Student: The target is ribosomal protein uS9c from Phaeodactylum tricornutum: MDSKKELIFKKENIGLGKRKQSIARVFLLPGDGKIIINKTSGNKYLQYNDNYLNTVWSPLEKLNLEKQFDIVALVQGGGLTGQAQAIQLGVARLLCTMDKENRSILKPFGFLTRDSRIKERKKYGLRKARKAPQYSKR

The starting minibinder is: DEEEDDEYLILLMVMLAQVKYVENSEKVEAIEDPAERFAFAKELAIEAAEILFELNPDAFTEEDKERIRNGDLPDAVLEFLQ

This is the structural model for those sequences.
């Protein structure tokens, strides 16, 4: 219980991964090795497929952290292979943000790519442009 | 910048709401009336927001907290719940 809450969110606790047409936004919670994707159990979302599951867990496994964190992801676009790889990249980027030493460990395995692209989802944070809808139930 | 902070906070709220939703998926699915089901999902999202308020107390004004507690959630959260 306590370890789950001690790794509190900071601004950089959401990782972005892109692979082909797939985009994943990833959050790591202190936990016990659960995965949640798109409002469903991640095991079910990935069809209990060992290849996809190994893909998403690999960065944590290389650091021996897979039983200390839960993966929570939102993915869109592409097929399941691309989505799993996008999640993998997002997880790897988060791990590097949490501890710079992780980059040296993860980089040789090819989990990391160029970071940069999607520095702003303008629709998402469009300046309080959504103030008017804040009273709507939708 | 402030826009980037808002975006991260909204995404975190969605992520925590996702956890609450999955934890309660059997209860959510048991509610037959779509309006009641959505209202329950909103309550779960408010619970998720309360966790975020406690963890990042300086990130939210009291006005923000009150709006969210009254069900006035960010659009991204509402879209996620539908």
């Amino acid at each position: 219980m306590d370890s789950k809450k001690e790794l509190i969110f900071k601004k950089e606790n959401i990782g972005l991964g892109k692979r082909k047409q797939s985009i994943a936004r990833v959050f790591l919670l202190p936990g016990d090795g659960k995965i949640i994707i798109n409002k469903t159990s991640g095991n079910k979302y990935l069809q209990y497929n060992d290849n996809y599951l190994n893909t998403v867990w690999s960065p944590l496994e290389k650091l021996n952290l897979e039983k200390q964190f839960d993966i929570v992801a939102l993915v869109q676009g592409g097929g399941l292979t691309g989505q799993a790889q996008a999640i993998q990249l997002g997880v790897a980027r988060l791990l590097c943000t949490m501890d710079k030493e992780n980059r040296s460990i993860l980089k040789p395995f090819g989990f990391l790519t160029r970071d940069s692209r999607i520095k702003e989802r303008k629709k998402y944070g469009l300046r309080k442009a959504r103030k008017a809808p804040q009273y709507s139930k939708r | 910048d402030e826009e980037e902070d808002d975006e991260y906070l909204i995404l975190l709220m969605v992520m925590l709401a996702q956890v609450k939703y999955v934890e309660n998926s059997e209860k959510v699915e048991a509610i037959e009336d779509p309006a009641e089901r959505f209202a329950f999902a909103k309550e779960l999202a408010i619970e998720a927001a309360e966790i975020l308020f406690e963890l990042n107390p300086d990130a939210f004004t009291e006005e923000d907290k009150e709006r969210i507690r009254n069900g006035d959630l960010p659009d991204a959260v509402l879209e996620f719940l539908q």

Where do they meet?

Tutor: The binder's first helix lies across target strand residues Arg25, Phe27, Ile36, Val72 and Leu74, flanked by target loops carrying Phe9, Lys11, Ile14 and Lys39. All structures and binding effects here are computed, not measured, and may be mistaken.

Student: Round one is p.Tyr8Ala/p.Leu12Phe/p.Leu55Asn. What do the old residues touch?

Tutor: On helix 1, Tyr8 meets target Lys11 and Ile14, and Leu12 meets target Phe9, Ile14 and Phe27. Leu55, on helix 2, has no lasting contact. The variant is predicted to bind more tightly and becomes the baseline for further edits. The pose shifts: Ala8 keeps only target Lys11, Phe12 adds target Lys10, and Asn55 reaches target Phe9. The ring may fill this hydrophobic patch better, though no edit is isolated.

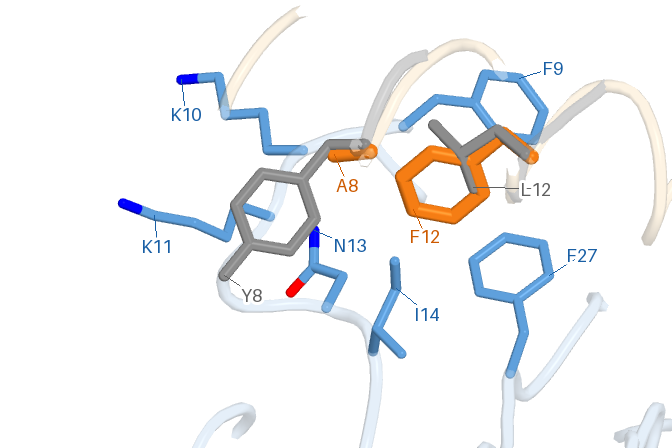
p.Leu12Phe/p.Tyr8Ala near target Phe9, Lys11 and Phe27, old binder overlaid on the new pose, with old side chains gray, new ones orange and target residues blue. Throughout, dashed lines are the polar contacts of just the one model drawn; some don't hold up in repeat predictions, and the text doesn't count them.

Student: And p.Asp6Arg/p.Met15Phe?

Tutor: Asp6 has no stable partner; Met15 rests on target Arg25, Val26, Phe27, Val72 and Leu74. This design is predicted to bind more tightly, so both edits stay. Phe15 adds target Ile14 and Ala73 while Arg6 stays unengaged, suggesting that a flat ring covers the strands better.

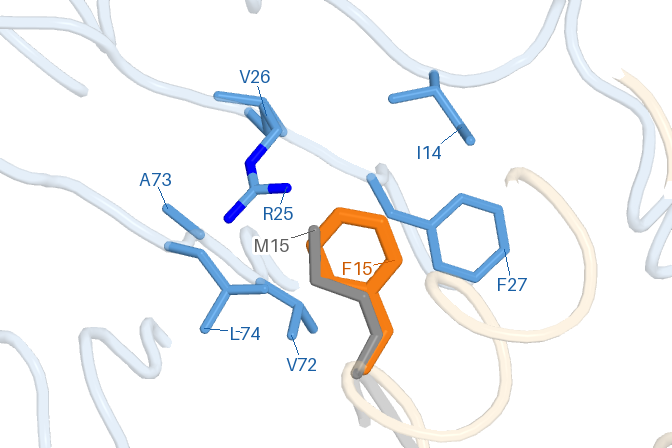
p.Met15Phe among target Ile14, Phe27, Val72 and Leu74.

Student: What about p.Phe12Met/p.Val14Trp?

Tutor: Phe12 now contacts target Phe9, Lys10, Asn13, Ile14 and Phe27; Val14 contacts target Leu74. The variant is predicted to bind much more weakly. Met12 loses target Asn13 and Phe27. Trp14 keeps target Leu74 but Phe15 loses it, perhaps through crowding.

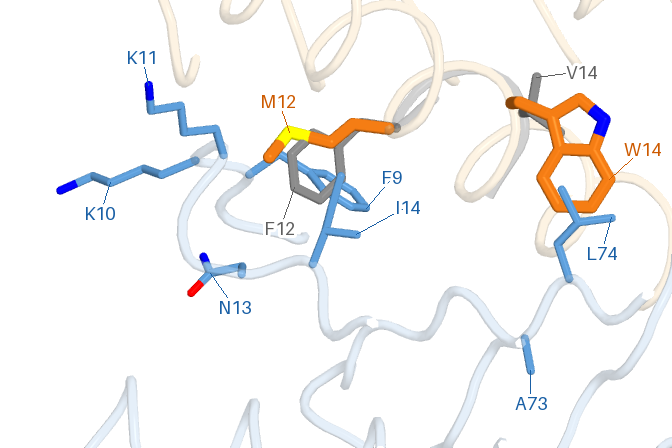
p.Phe12Met/p.Val14Trp beside target Phe9, Ile14 and Leu74.

Student: Next, p.Asp5Glu/p.Ala48Gly?

Tutor: Neither old residue holds a target contact. Predicted binding is about the same, and the baseline stands. Glu5 only grazes target Phe9, Lys10 and Lys11, and Gly48 stays unengaged, so both seem peripheral.

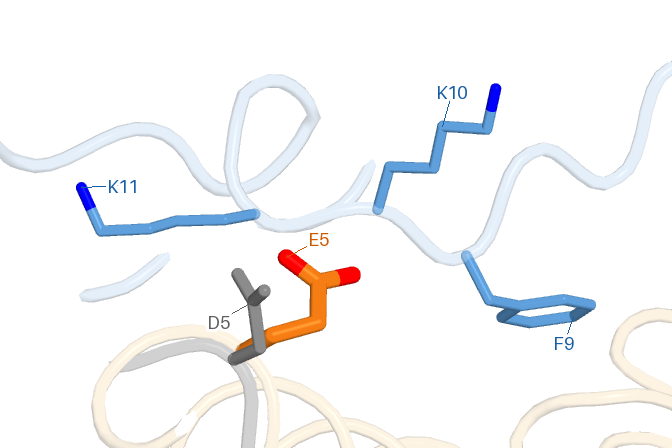
p.Asp5Glu near target Phe9, Lys10 and Lys11.

Student: How does p.Phe12Leu/p.Phe15Met fare?

Tutor: The two rings span the target from Phe9 to Leu74. With the starting residues restored, the design is predicted to bind much more weakly. Leu12 loses target Phe9 and Asn13; Met15 loses target Ile14, Val72 and Ala73. Aromatic coverage probably matters.

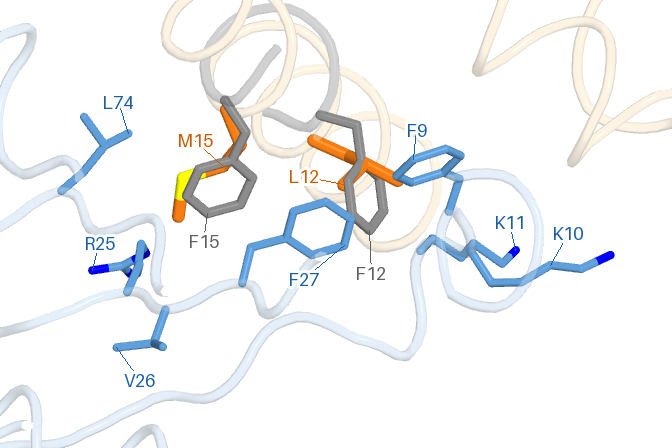
p.Phe12Leu/p.Phe15Met against target Phe9, Phe27 and Leu74.

Student: And p.Asp5Glu/p.Gln18Ala?

Tutor: Asp5 is unengaged, while Gln18 touches target Ile36, Lys39, Val72 and Leu74 and hydrogen-bonds to the target backbone at Asn38, Lys39 and Ala73. The result is predicted to bind more tightly and becomes the baseline. Ala18 merely brushes target Ile36 and Asn38, and Glu5 nears the like-charged target Glu12. The contacts don't explain the gain.

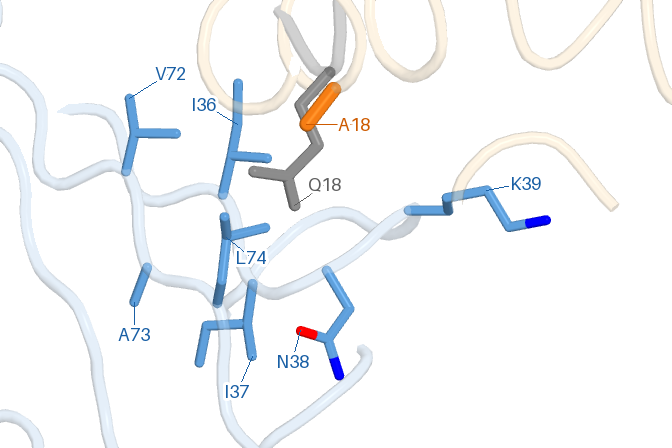
p.Gln18Ala beside target Ile36, Asn38 and Lys39.

Student: What does p.Ala8Leu/p.Phe15Trp do?

Tutor: Ala8 touches target Lys11, and Phe15 covers the strands. This version is predicted to bind much more weakly. Leu8 adds target Lys10 and Trp15 hydrogen-bonds to target Val72's backbone, but binder Leu11 loses target Ile14 and Arg25. Extra bulk may disturb neighboring packing.

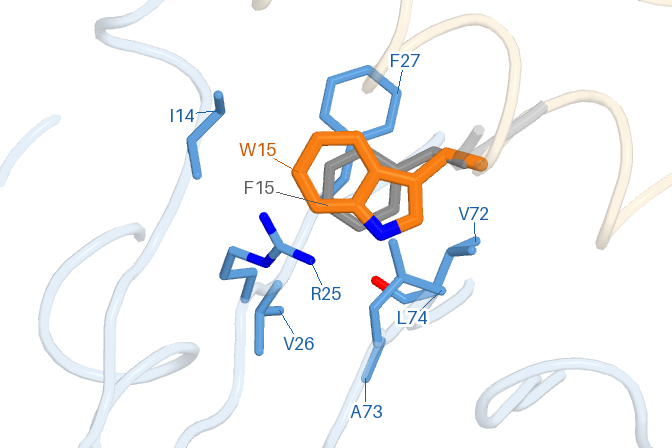
p.Phe15Trp among target Arg25, Phe27 and Val72.

Student: And p.Leu52Val/p.Phe80Trp?

Tutor: Leu52, on helix 2, meets target Phe9. Phe80, on helix 4, meets target Asn38, Lys39 and Leu74. The variant is predicted to bind more weakly. Val52 keeps its partner; Trp80 gains a hydrogen bond to target Asn38's backbone but leaves target Leu74, possibly a poor trade.

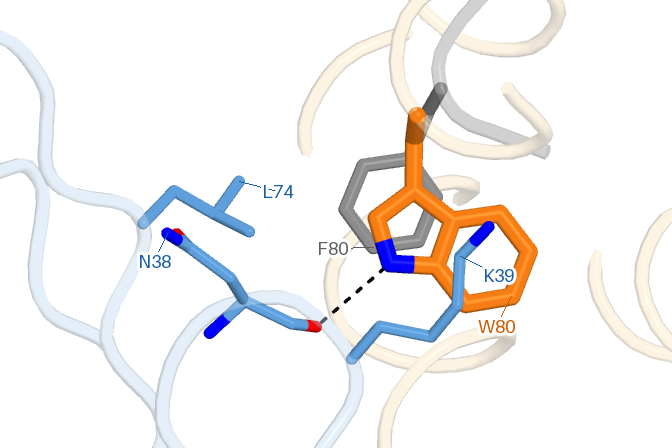
p.Phe80Trp near target Asn38, Lys39 and Leu74.

Student: What about p.Glu4Phe/p.Phe15Trp/p.Val22Ser?

Tutor: Glu4 forms a salt bridge with target Lys11, Phe15 covers the strands, and Val22 touches target Ile36, Lys39 and Thr40. The design is predicted to bind much more weakly. Trp15 adds hydrogen bonds to the target backbone, but Phe4 cannot form the bridge and Ser22 retains only target Ile36. Those losses or tryptophan's bulk could be responsible.

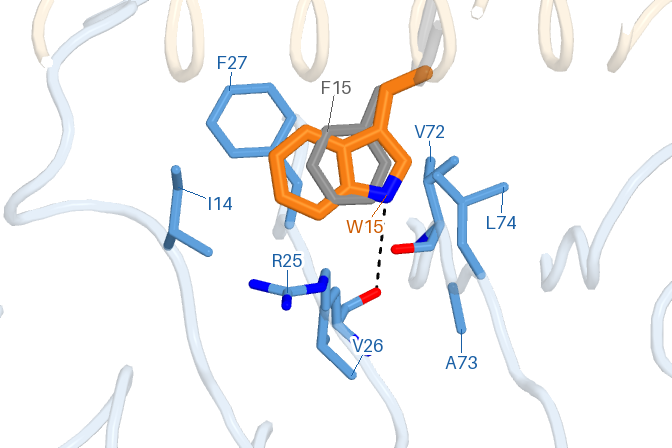
p.Phe15Trp against target Arg25, Val72 and Leu74.

Student: Then p.Phe12Leu/p.Asn55Glu?

Tutor: Both old residues contact target Phe9, with Phe12 reaching across to target Phe27. The edited binder is predicted to bind more weakly. Leu12 loses target Asn13, and Glu55 approaches target Glu6, suggesting thinner packing, charge repulsion or both.

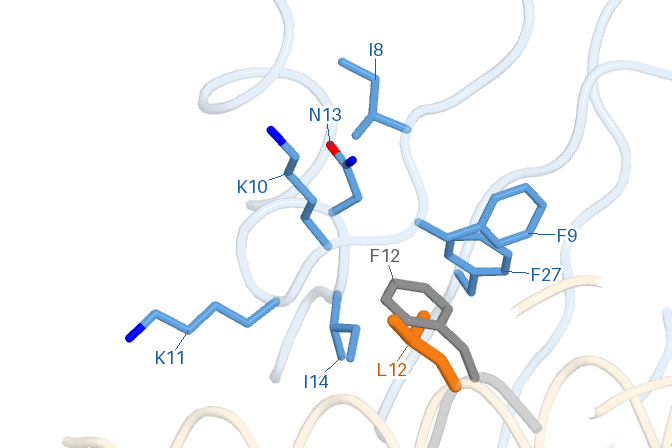
p.Phe12Leu beside target Phe9, Asn13 and Phe27.

Student: How about p.Phe12Tyr/p.Ala18Thr/p.Leu52Trp?

Tutor: Phe12 and Leu52 share target Phe9, while Ala18 skims target Ile36 and Asn38. This combination is predicted to bind much more weakly. Tyr12 hydrogen-bonds to target Lys10's backbone but loses target Asn13, and Thr18 meets target Asn38. Trp52 keeps target Phe9 while binder Asn55 loses it, so the larger residues may crowd that loop.

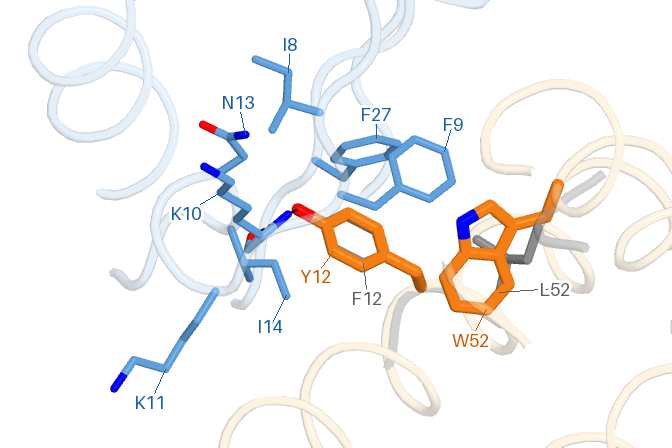
p.Phe12Tyr/p.Leu52Trp around target Phe9, Lys10 and Phe27.

Student: And p.Phe12Asp/p.Tyr21Ala/p.Phe80Asp?

Tutor: Phe12 occupies its hydrophobic patch; Tyr21 and Phe80 lie against target Lys39. The variant is predicted to bind much more weakly. The pose shifts, Ala21 disengages, and Asp12 and Asp80 form salt bridges with target Arg25 and Lys39, respectively. Charge pairing apparently cannot replace the rings' packing.

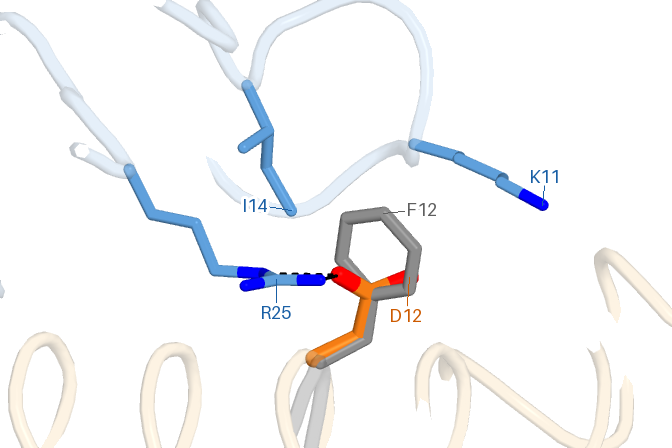
p.Phe12Asp near target Lys11, Ile14 and Arg25, old binder overlaid on the new pose.

Student: What happens with p.Leu11Gln/p.Tyr21Asp?

Tutor: Leu11 touches target Ile14 and Arg25, and Tyr21 touches target Lys39. This one is predicted to bind more weakly. Gln11 loses target Arg25, and Asp21 hardly reaches target Lys39. Those long target side chains may favor a surface to lie against.

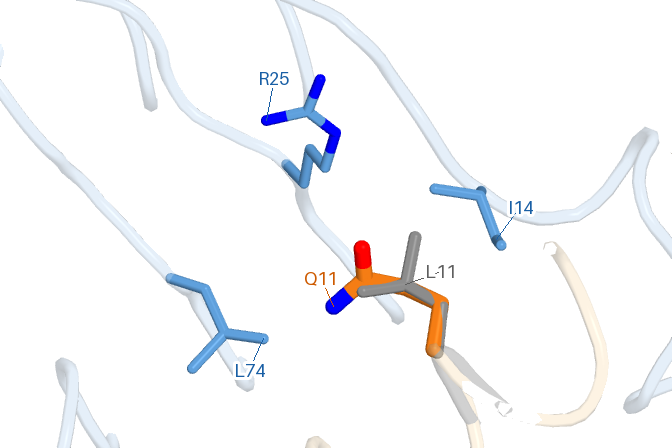
p.Leu11Gln beside target Ile14, Arg25 and Leu74.

Student: Next, p.Phe12Tyr/p.Ala18Gln/p.Asn55Glu?

Tutor: Phe12 and Asn55 share target Phe9, and Ala18 makes only glancing contact. The design is predicted to bind much more weakly. Yet Tyr12 and Gln18 hydrogen-bond to the target backbone, and Glu55 pairs with target Lys5. Stripping water from these polar groups may cost more than their bonds return.

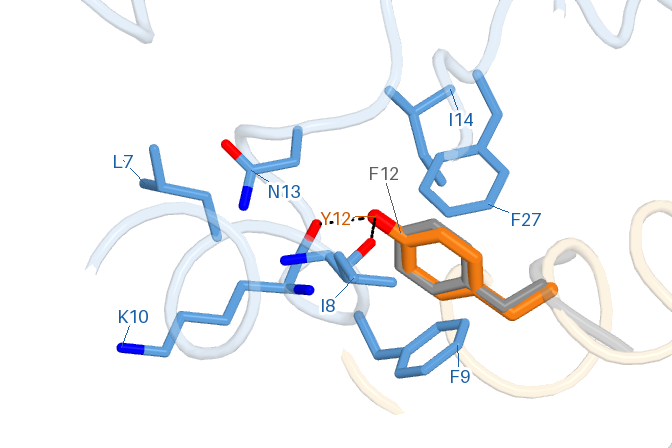
p.Phe12Tyr among target Ile8, Phe9 and Lys10.

Student: And p.Val14Leu/p.Ala18Tyr/p.Tyr21Ser?

Tutor: Val14 meets target Leu74, Ala18 skims target Ile36 and Asn38, and Tyr21 meets target Lys39. The result is predicted to bind much more weakly. It adopts a different pose with all three new residues disengaged, perhaps because tyrosine cannot fit at binder position 18.

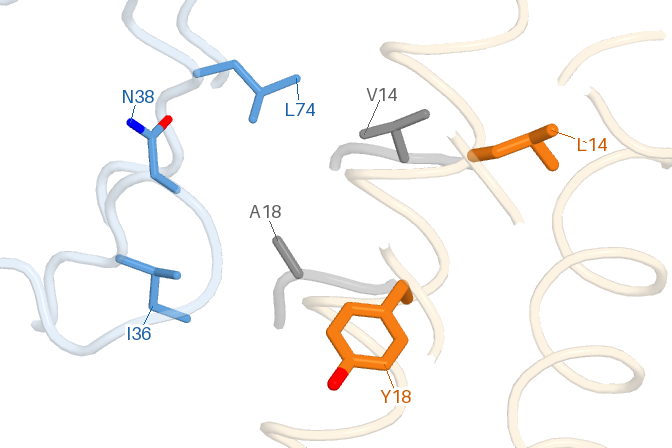
p.Val14Leu/p.Ala18Tyr with target Ile36, Asn38 and Leu74.

Student: What about p.Leu9Met/p.Leu11Tyr?

Tutor: Leu9 grazes target Phe9; Leu11 touches target Ile14 and Arg25. Predicted binding is essentially unchanged, so the baseline stays. Met9 remains marginal, while Tyr11 trades target Ile14 for a hydrogen bond to target Arg25, plausibly an even exchange.

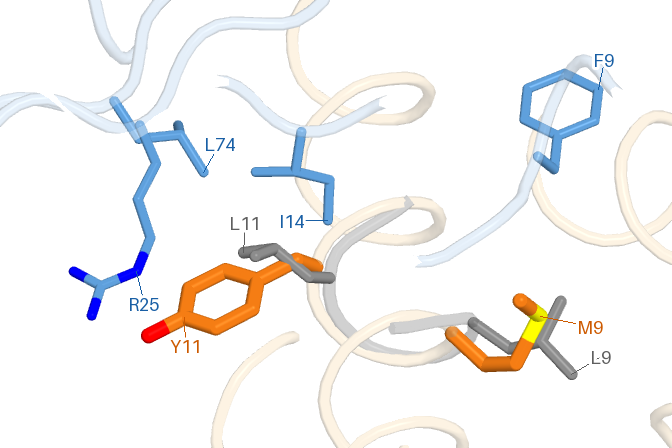
p.Leu9Met/p.Leu11Tyr near target Phe9, Ile14 and Arg25.

Student: And p.Phe12Leu/p.Phe15Asn?

Tutor: Both rings press on target Ile14 and Phe27. Without them, the design is predicted to bind much more weakly. No reliable pose emerges; a small polar residue probably suits the hydrophobic center poorly.

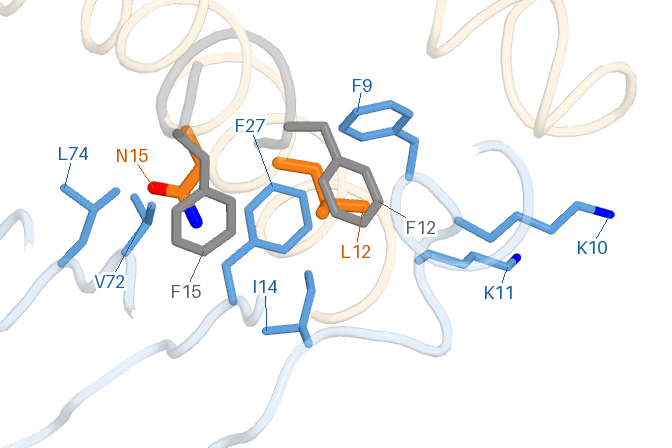
p.Phe12Leu/p.Phe15Asn with target Phe9, Phe27 and Val72.

Student: Which design is best overall?

Tutor: The baseline from round six, p.Asp5Glu/p.Asp6Arg/p.Tyr8Ala/p.Leu12Phe/p.Met15Phe/p.Gln18Ala/p.Leu55Asn. It is predicted to bind much more tightly than the start, with a confidently modelled interface: DEEEEREALILFMVFLAAVKYVENSEKVEAIEDPAERFAFAKELAIEAAEILFENNPDAFTEEDKERIRNGDLPDAVLEFLQ

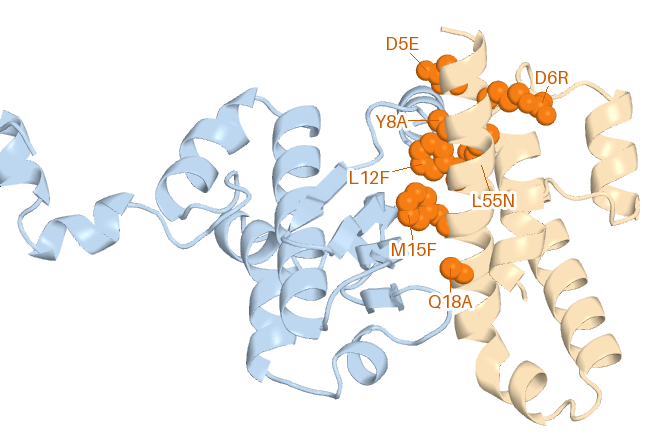
The final complex, target pale blue and binder pale orange, with changed side chains as orange spheres.

Student: So what does this target want?

Tutor: The predictions favor phenylalanines at binder positions 12 and 15, covering target Phe9, Ile14, Phe27, Val72 and Leu74. Around them, they favor modest hydrophobic residues at 14 and 22, leucine or tyrosine at 11, alanine at 18, rings at 21 and 80 against target Lys39, and Glu4 beside target Lys11. Because edits come in groups, each preference is an inference. The predictions disfavor replacing either central phenylalanine, adding bulk at 14 or 18, and giving up hydrophobic packing for salt bridges or backbone hydrogen bonds.